Biochemist: This site on the twitching motility protein PilT from Brevundimonas mixes nonpolar side chains, exposed backbone and scattered, mostly negative charges. How can a 63-residue minibinder cover the greasy parts while satisfying the polar ones?

The target: MRLLLDTHVFIWAMGQVERLPDYVSDAIGDPDNEVWLSAASIYEIEYKRERDPLLRRLPGDLIPAADALPAEWLPINPRHALTAARLDRVHKDPWDRLIAAQAMVEGLIVVSVDPAMKAFGMETLW

The starting binder: QEWRYPIFELKKLVNKLFDEMKNQAKAELGESIEAKEVIEYLEKMQDKALELVAELAEKLKNQ

Backbone model:
């Protein structure tokens, strides 16, 4: 599978992996899968960190902390941004829109419990 | 990088074992102050175990 983690799954994989269903954590740990981390998730975490006690417990530098995950960074490019801006406006979260757009453009399965991801018509794992 | 896979599995094992220990403490002691103290101690020990996993990961990364 070619997987893109949403921000919640990324957070749990870094420090609270027991909160993931076993089939999700097994898929992240499977060497036959491609696992991607969105650069949008870094922005979302850092933007929200001072107001969210759960995010304050995360490492101060997320980039080295994520290096131990069996995953690679997916940068945001202009096609991702354009696609995200043109998504249906019923889903207002800009970081989820970027993650959804990246999955559409790159042909990735989104790992997310959020029903908004299914509502975009994307393939999801959860 | 193949070292990340066994590190991720070790992290899953550490978290599973401490979760089981915290659940057992709740089962034996209920929602008492004593249960909260045991759970806080277990969380500190879990943090230390995850720090050791991170140190191992750093050593493997630099090979």
């Amino acid at each position: 599978m070619r997987l893109l983690l949403d921000t919640h799954v990324f957070i749990w994989a870094m420090g609270q992996v027991e909160r993931l269903p076993d089939y999700v954590s097994d898929a992240i740990g499977d060497p036959d899968n491609e696992v991607w981390l969105s650069a949008a998730s870094i922005y979302e975490i850092e933007y929200k960190r001072e107001r969210d006690p759960l995010l304050r417990r995360l490492p101060g530098d997320l980039i080295p902390a994520a290096d131990a995950l069996p995953a690679e960074w997916l940068p945001i490019n202009p096609r991702h941004a354009l696609t995200a801006a043109r998504l249906d406006r019923v889903h207002k979260d800009p970081w989820d829109r970027l993650i959804a757009a990246q999955a559409m453009v790159e042909g990735l399965i989104v790992v997310s419990v959020d029903p908004a991801m299914k509502a975009f018509g994307m393939e999801t794992l959860w | 990088q193949e070292w990340r896979y066994p590190i991720f599995e070790l992290k899953k094992l550490v978290n599973k074992l401490f979760d089981e220990m915290k659940n057992q403490a709740k089962a034996e002691l209920g929602e008492s102050i004593e249960a909260k103290e045991v759970i806080e101690y277990l969380e500190k020990m879990q943090d230390k175990a995850l720090e050791l996993v991170a140190e191992l990961a750093e050593k493997l990364k630099n090979q």

Structural biologist: Its two helices have to supply both kinds of chemistry. All structures and binding changes here are computed, not measured at the bench.

Biochemist: Take Y5F+F8M+E9Q+K11Y, in the binder's first helix. Tyr5 lies against target Gly29, Asp30, Pro31 and Pro70, and Phe8 against target Val17, Ile28, Gly29, Leu69 and Pro70. Glu9 grazes target Gly29, and Lys11 hydrogen-bonds to the backbone of target Ala13 and Met14. True or false: this mutant binds less well than the start.

Structural biologist: True, it is predicted to bind less well. No reliable pose emerges, so I cannot single out a swap. The start remains the current lead.

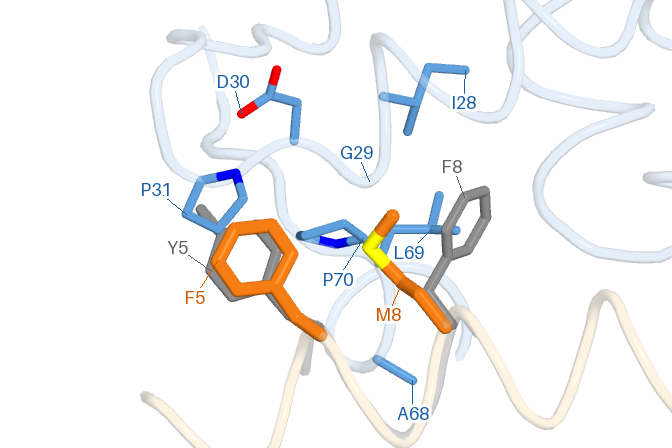
F8M and Y5F overlaid on the earlier pose near target Ile28, Pro31 and Pro70, with old side chains gray, new ones orange and target residues blue. Each close-up shows one of several predicted models, with close polar atoms joined by dashes; the text goes by what most predictions agree on, which may be fewer bonds.

Biochemist: K11R+K12I changes Lys11 again, along with Lys12, which touches target Val17 and forms a salt bridge with target Asp26. Should it keep, gain or lose binding?

Structural biologist: It is predicted to keep it, and the current lead stays. Arg11 preserves the backbone hydrogen bonds, while Ile12 meets target Val17 and Ser25. Added packing may offset the lost salt bridge.

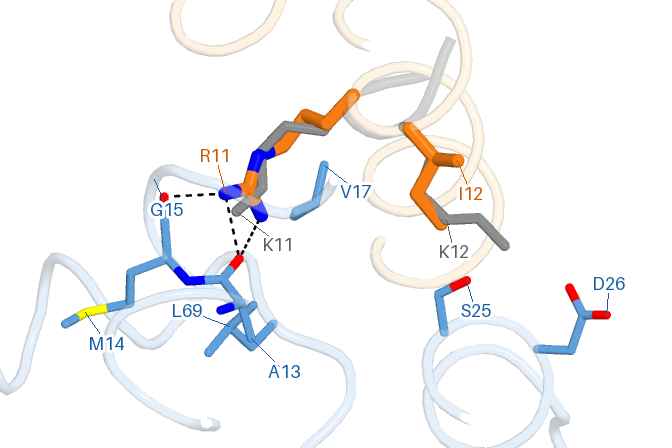
K11R and K12I beside target Ala13, Met14, Val17, Ser25 and Asp26.

Biochemist: Binder Trp3 rests on target Ala68. Following W3D+K11F, which also replaces the backbone-binding lysine, how does the mutant compare?

Structural biologist: It is predicted to bind worse, with no dependable placement. Phenylalanine cannot donate lysine's hydrogen bonds, though losing Trp3 could matter too.

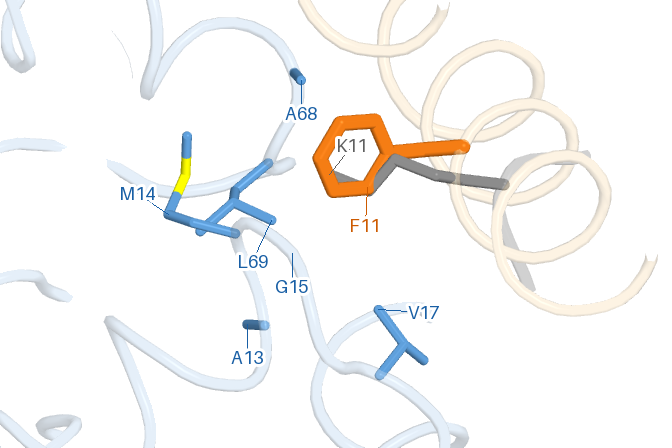
K11F near target Ala13, Met14 and Leu69.

Biochemist: Binder Arg4 contacts target Ala68 through Ala71 and pairs with target Glu72. Asn15 touches target Val17 and Glu18, while Ala54, in the second helix, has no steady partner. Does R4K+F8W+N15Q+A54L, which also replaces Phe8 on the nonpolar patch, leave affinity intact?

Structural biologist: Predicted affinity actually rises greatly, making this the current lead. Trp8 spans target Ala13, Val17, Ile28, Leu69 and Pro70 and hydrogen-bonds to the target's Ser25 backbone. Gln15 bonds to target backbone at Gln16 and Val17, Lys4 does so at Asp67, Leu69 and Ala71, and Leu54 reaches target Ala65. Broader packing and backbone recognition probably both help, but no swap is isolated.

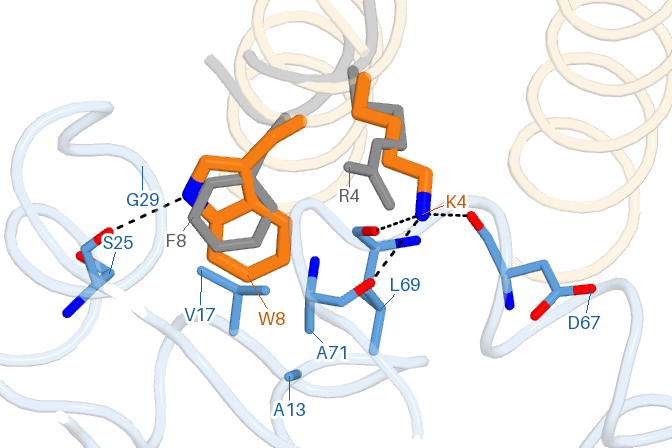
F8W and R4K among target Val17, Ser25, Leu69 and Ala71.

Biochemist: Binder Ile7 only brushes target Ala68. True or false: with I7T, binding falls below the current lead's.

Structural biologist: True, computed binding is weaker. Thr7 brushes the same residue, so contacts don't explain it. Threonine's lower helix propensity might.

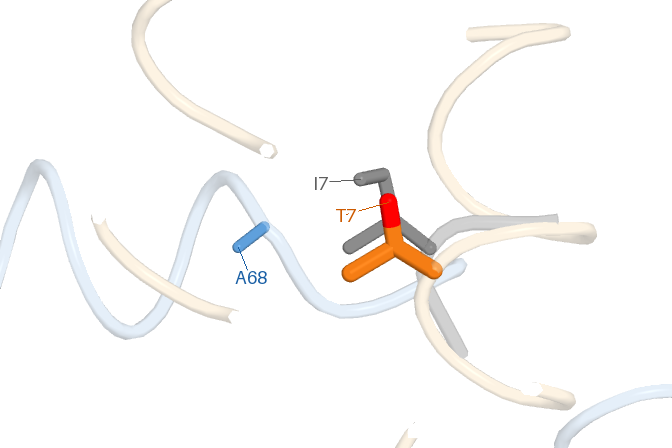
I7T beside target Ala68.

Biochemist: In K4E+Y5N+E43A+A57Y, the outgoing Lys4 holds target backbone, Tyr5 covers target Gly29, Pro31 and Pro70, Glu43 meets target Arg57, and Ala57 skims target Ala68. Is binding expected to hold, rise or fall?

Structural biologist: It is expected to fall sharply, without a credible pose. Among several possible causes, Glu4 cannot donate hydrogen bonds to backbone carbonyls and brings negative charge toward target Asp67 and Glu72.

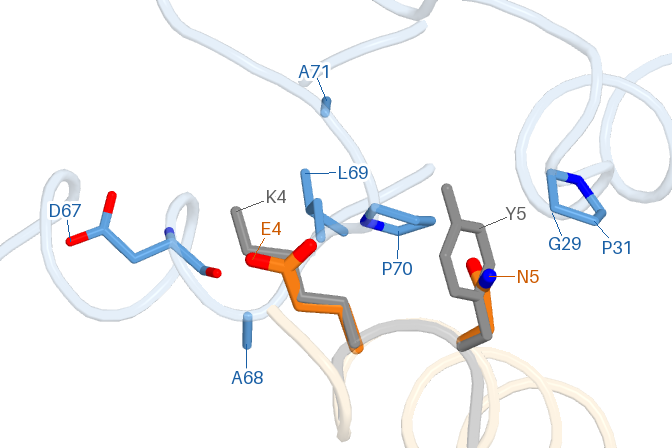
K4E and Y5N near target Pro31, Asp67, Pro70 and Ala71.

Biochemist: Binder Lys12 still touches target Val17 and pairs with target Asp26. How does K12W alone compare with the current lead?

Structural biologist: Its modelled binding is worse. Trp12 keeps the valine contact but loses the salt bridge, apparently gaining nothing for its bulk.

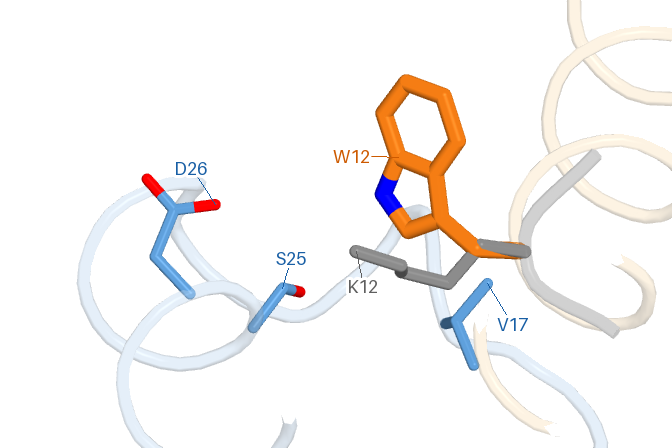
K12W beside target Val17, Ser25 and Asp26.

Biochemist: Binder Trp8 covers the nonpolar patch, whereas Lys22 hardly reaches target Glu18. Does affinity survive W8V+K22Y?

Structural biologist: No, predicted affinity drops steeply, and the placement becomes uncertain. Valine probably cannot fill the indole's space, and its side chain offers no hydrogen bond, although K22Y may contribute.

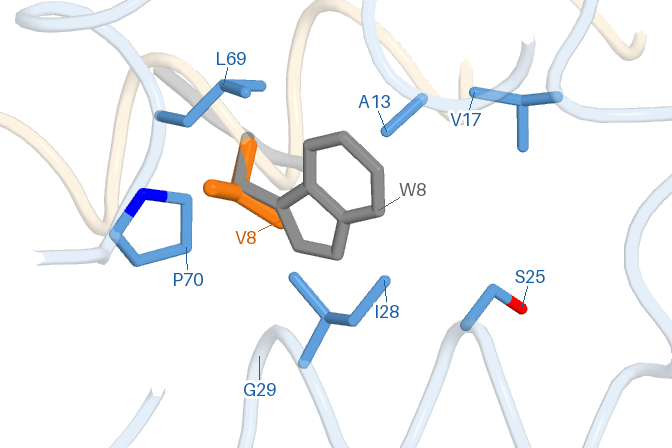
W8V overlaid on the earlier pose among target Val17, Ser25, Ile28 and Leu69.

Biochemist: K4R+Y5E+Q15N+E43D alters the binder's backbone-binding Lys4 and Gln15, Tyr5 on the target prolines, and Glu43 beside target Arg57. True or false: it binds less well than the current lead.

Structural biologist: True, according to the prediction. Arg4 and Asp43 form salt bridges with target Glu72 and Arg57 respectively, but Glu5 scarcely meets the target and Asn15 lacks glutamine's backbone bonds. New ion pairs seemingly fail to repay those losses.

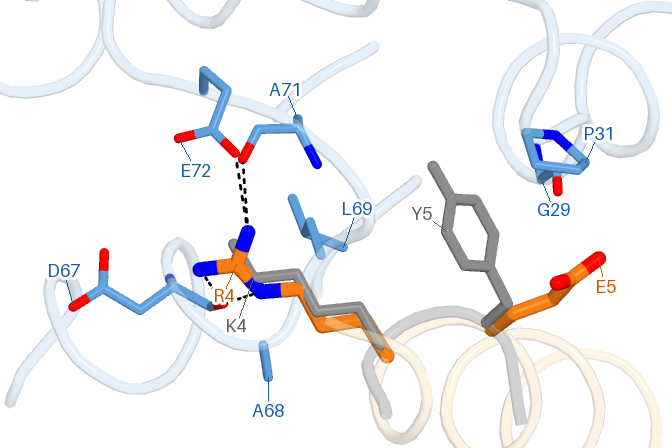
K4R and Y5E near target Gly29, Pro31, Asp67 and Glu72.

Biochemist: K4F+Y5V+W8I+K12M puts nonpolar side chains where the binder grips the target's Pro70 loop, nonpolar patch and Asp26. Would you expect binding to be kept, gained or lost?

Structural biologist: Lost, by a large predicted margin, with no trustworthy pose. Greasiness alone seems a poor substitute for shape and hydrogen bonding.

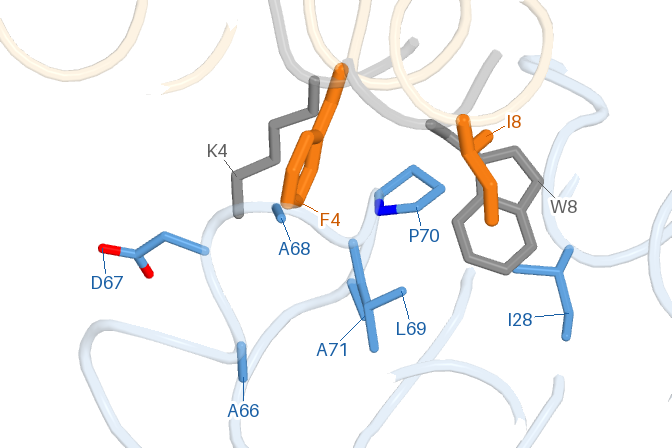
W8I and K4F near target Ile28, Leu69 and Pro70.

Biochemist: In the binder's second helix, Gln46 bonds to the backbone of target Gly15, and Leu50 lightly touches target Met14 and Gly15. After Q46P+L50N, how does binding compare?

Structural biologist: It is computed to be worse. Pro46 has no steady contact, and Asn50 remains peripheral. Proline removes a hydrogen bond and may also distort the helix.

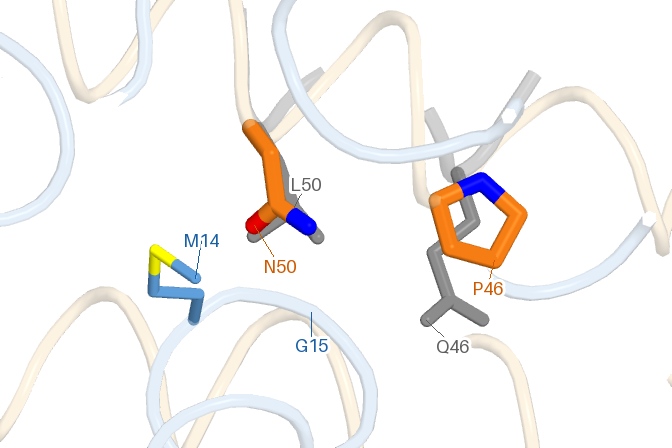
L50N and Q46P beside target Met14 and Gly15.

Biochemist: Binder Leu54 sits against target Ala65, and Lys61 pairs with target Asp67. Does L54P+K61E preserve affinity?

Structural biologist: No, predicted affinity plunges, and no pose is convincing. Proline could disrupt the helix, while Glu61 could be repelled by the aspartate.

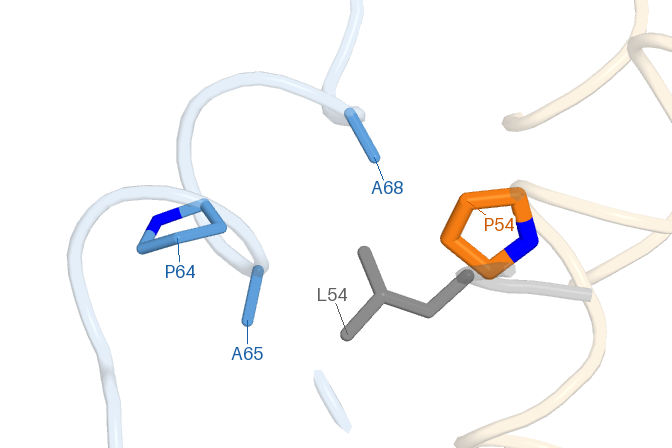
L54P overlaid on the earlier pose near target Pro64, Ala65 and Ala68.

Biochemist: K12F revisits the lysine between target Val17 and Asp26. True or false: this mutant falls short of the current lead.

Structural biologist: True, it is predicted to bind less well. Phe12 contacts target Val17 and Ser25 without the salt bridge. Isoleucine did likewise at no net cost alongside K11R, so aromatic bulk or the surrounding sequence may matter as well as charge.

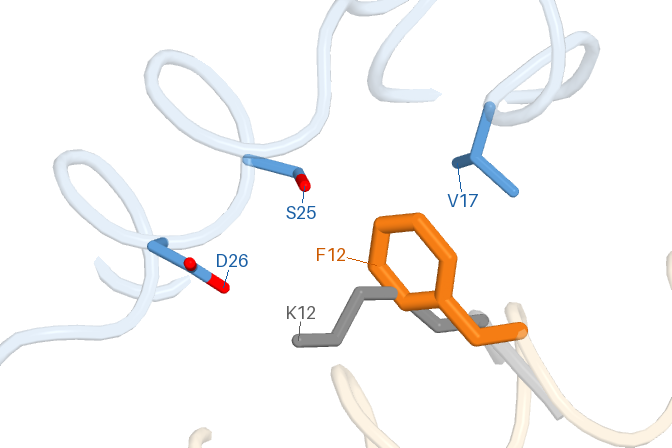
K12F beside target Val17, Ser25 and Asp26.

Biochemist: Binder Glu58 makes glancing contact with target Pro64. Is E58Q likely to keep, gain or lose binding?

Structural biologist: It is predicted to gain a great deal, and becomes the current lead. Gln58 settles against target Asp67, suggesting that removing a negative charge relieves repulsion. Elsewhere, binder Ile7 and Lys11 now meet target Ala68 and Gln15 bonds to the target's Ala13 backbone, while binder Trp3 and Lys4 give up some contacts.

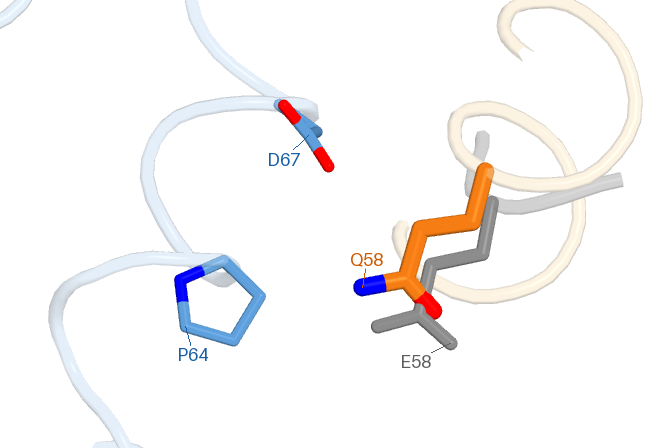
E58Q near target Pro64 and Asp67.

Biochemist: Binder Leu54 now touches target Ala65, Asp67 and Ala68, and binder Ala57 touches that aspartate too. Where does L54F+A57H stand against the current lead?

Structural biologist: Its predicted binding is far worse. Phe54 shifts to target Pro64 and Ala65, and His57 bonds to the target's Asp67 backbone, but binder Lys4 loses its bond to target Ala71. The larger rings may nudge the binder out of position.

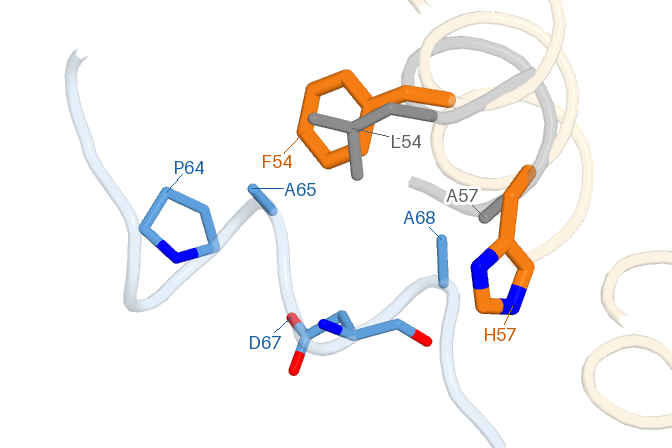
L54F and A57H beside target Pro64, Ala65, Asp67 and Ala68.

Biochemist: Binder Lys11 contacts target Met14, Ala68 and Leu69, while binder Lys12, Glu43 and Gln46 engage target Val17, Arg57 and Gly15 respectively. Is affinity intact after K11W+K12V+E43Y+Q46Y?

Structural biologist: No, computed affinity drops. The replacements keep many contacts, and Trp11 bonds to the target's Ala13 backbone. However, target Arg57 loses its salt bridge to position 43 and its contact with binder Asp47, which may explain part of the decline.

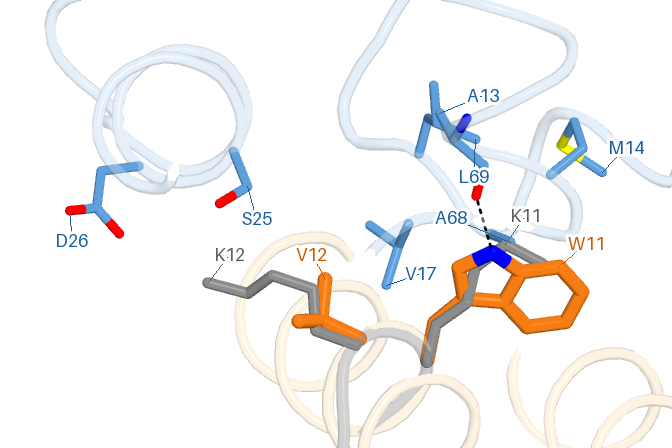
K11W and K12V near target Ala13, Met14, Val17 and Ala68.

Biochemist: K11S+D19A shortens that same Lys11, which bonds to the target's Met14 backbone, and replaces Asp19, next to target Glu18. True or false: the mutant no longer matches the current lead's binding.

Structural biologist: False; it is predicted to bind better, and both swaps carry forward. Ser11 only skims the target, Ala19 touches the glutamate without a competing charge, and binder Lys12 regains its bridge to target Asp26. Reduced repulsion is plausible, but the swaps cannot be separated.

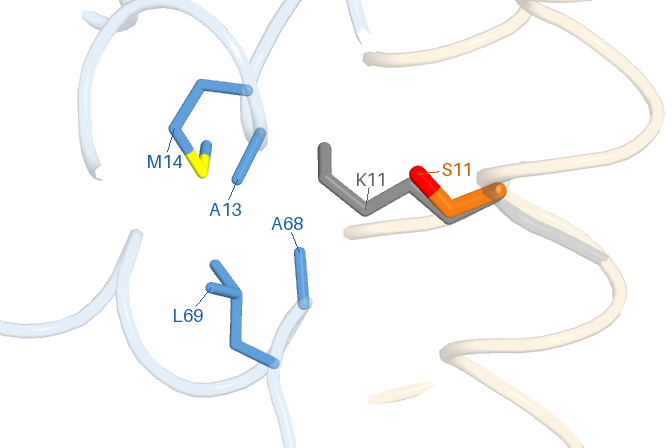
K11S near target Ala13, Met14, Ala68 and Leu69.

Biochemist: Consider K4A+Y5A+W8L+A19H. Binder Lys4 holds target Leu69 through Glu72, Tyr5 and Trp8 cover the prolines and nonpolar patch, and Ala19 meets target Glu18. Should binding hold, improve or weaken?

Structural biologist: It is expected to weaken greatly. His19 hydrogen-bonds to the glutamate, but Ala4 retains only target Pro70, Ala5 has no steady partner, and Leu8 reaches just target Ile28 and Pro70. The smaller side chains probably leave too much surface uncovered.

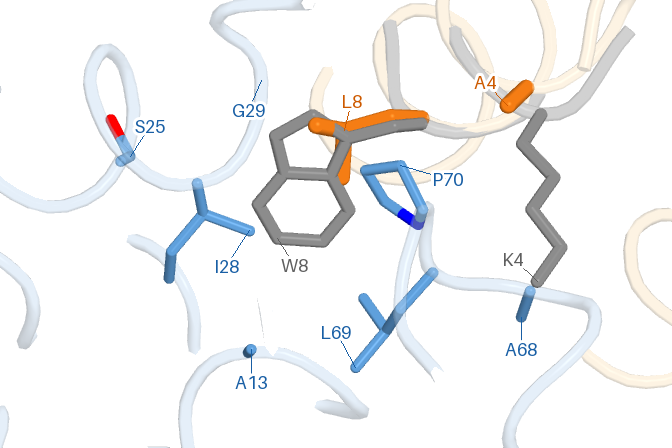
W8L and K4A near target Ser25, Ile28, Leu69 and Pro70.

Biochemist: Which design comes out best overall?

Structural biologist: The one carrying R4K+F8W+K11S+N15Q+D19A+A54L+E58Q. It is predicted to bind far better than the start, with a confidently modelled interface.

Its sequence: QEWKYPIWELSKLVQKLFAEMKNQAKAELGESIEAKEVIEYLEKMQDKALELVLELAQKLKNQ

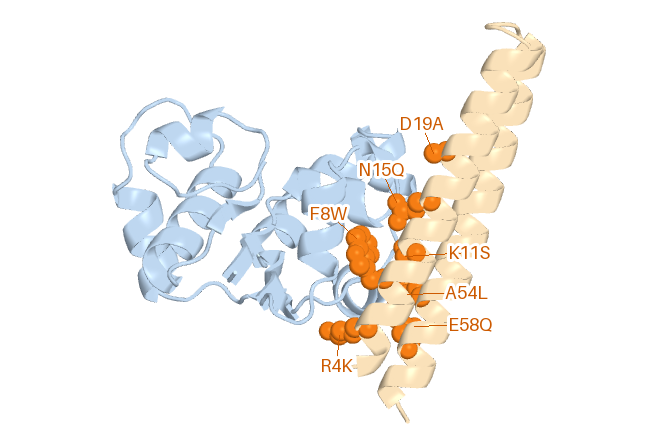
The final complex, with the target pale blue, the binder pale orange and side chains that differ from the start as orange spheres.

Biochemist: So what does this target want from a binder?

Structural biologist: On the first helix, the predictions favor aromatic packing flanked by hydrogen-bond donors. Trp8 covers the target patch around Val17, Ile28 and Leu69, and Tyr5 lies on target Pro31 and Pro70. Lys4 and Gln15 reach exposed target backbone, while Lys12 and Lys16 pair with target Asp26 and Asp22. Position 7 prefers isoleucine to threonine, and position 11 can be small.

On the second helix, they favor Leu54 against target Ala65, Gln46 at the target's Gly15 backbone, acids at 43 and 47 facing target Arg57, and Lys61 facing target Asp67. Neutral side chains appear to suit binder positions 58 and 19, which sit near target acids, with the cleanest evidence at 58.

They argue against shrinking binder positions 5 and 8, acids at 4, 5 or 61, aromatics at 11 or 12, bulky rings at 54 and 57, and proline within the second helix. Most of those warnings come from combined swaps, so each is an inference about its position.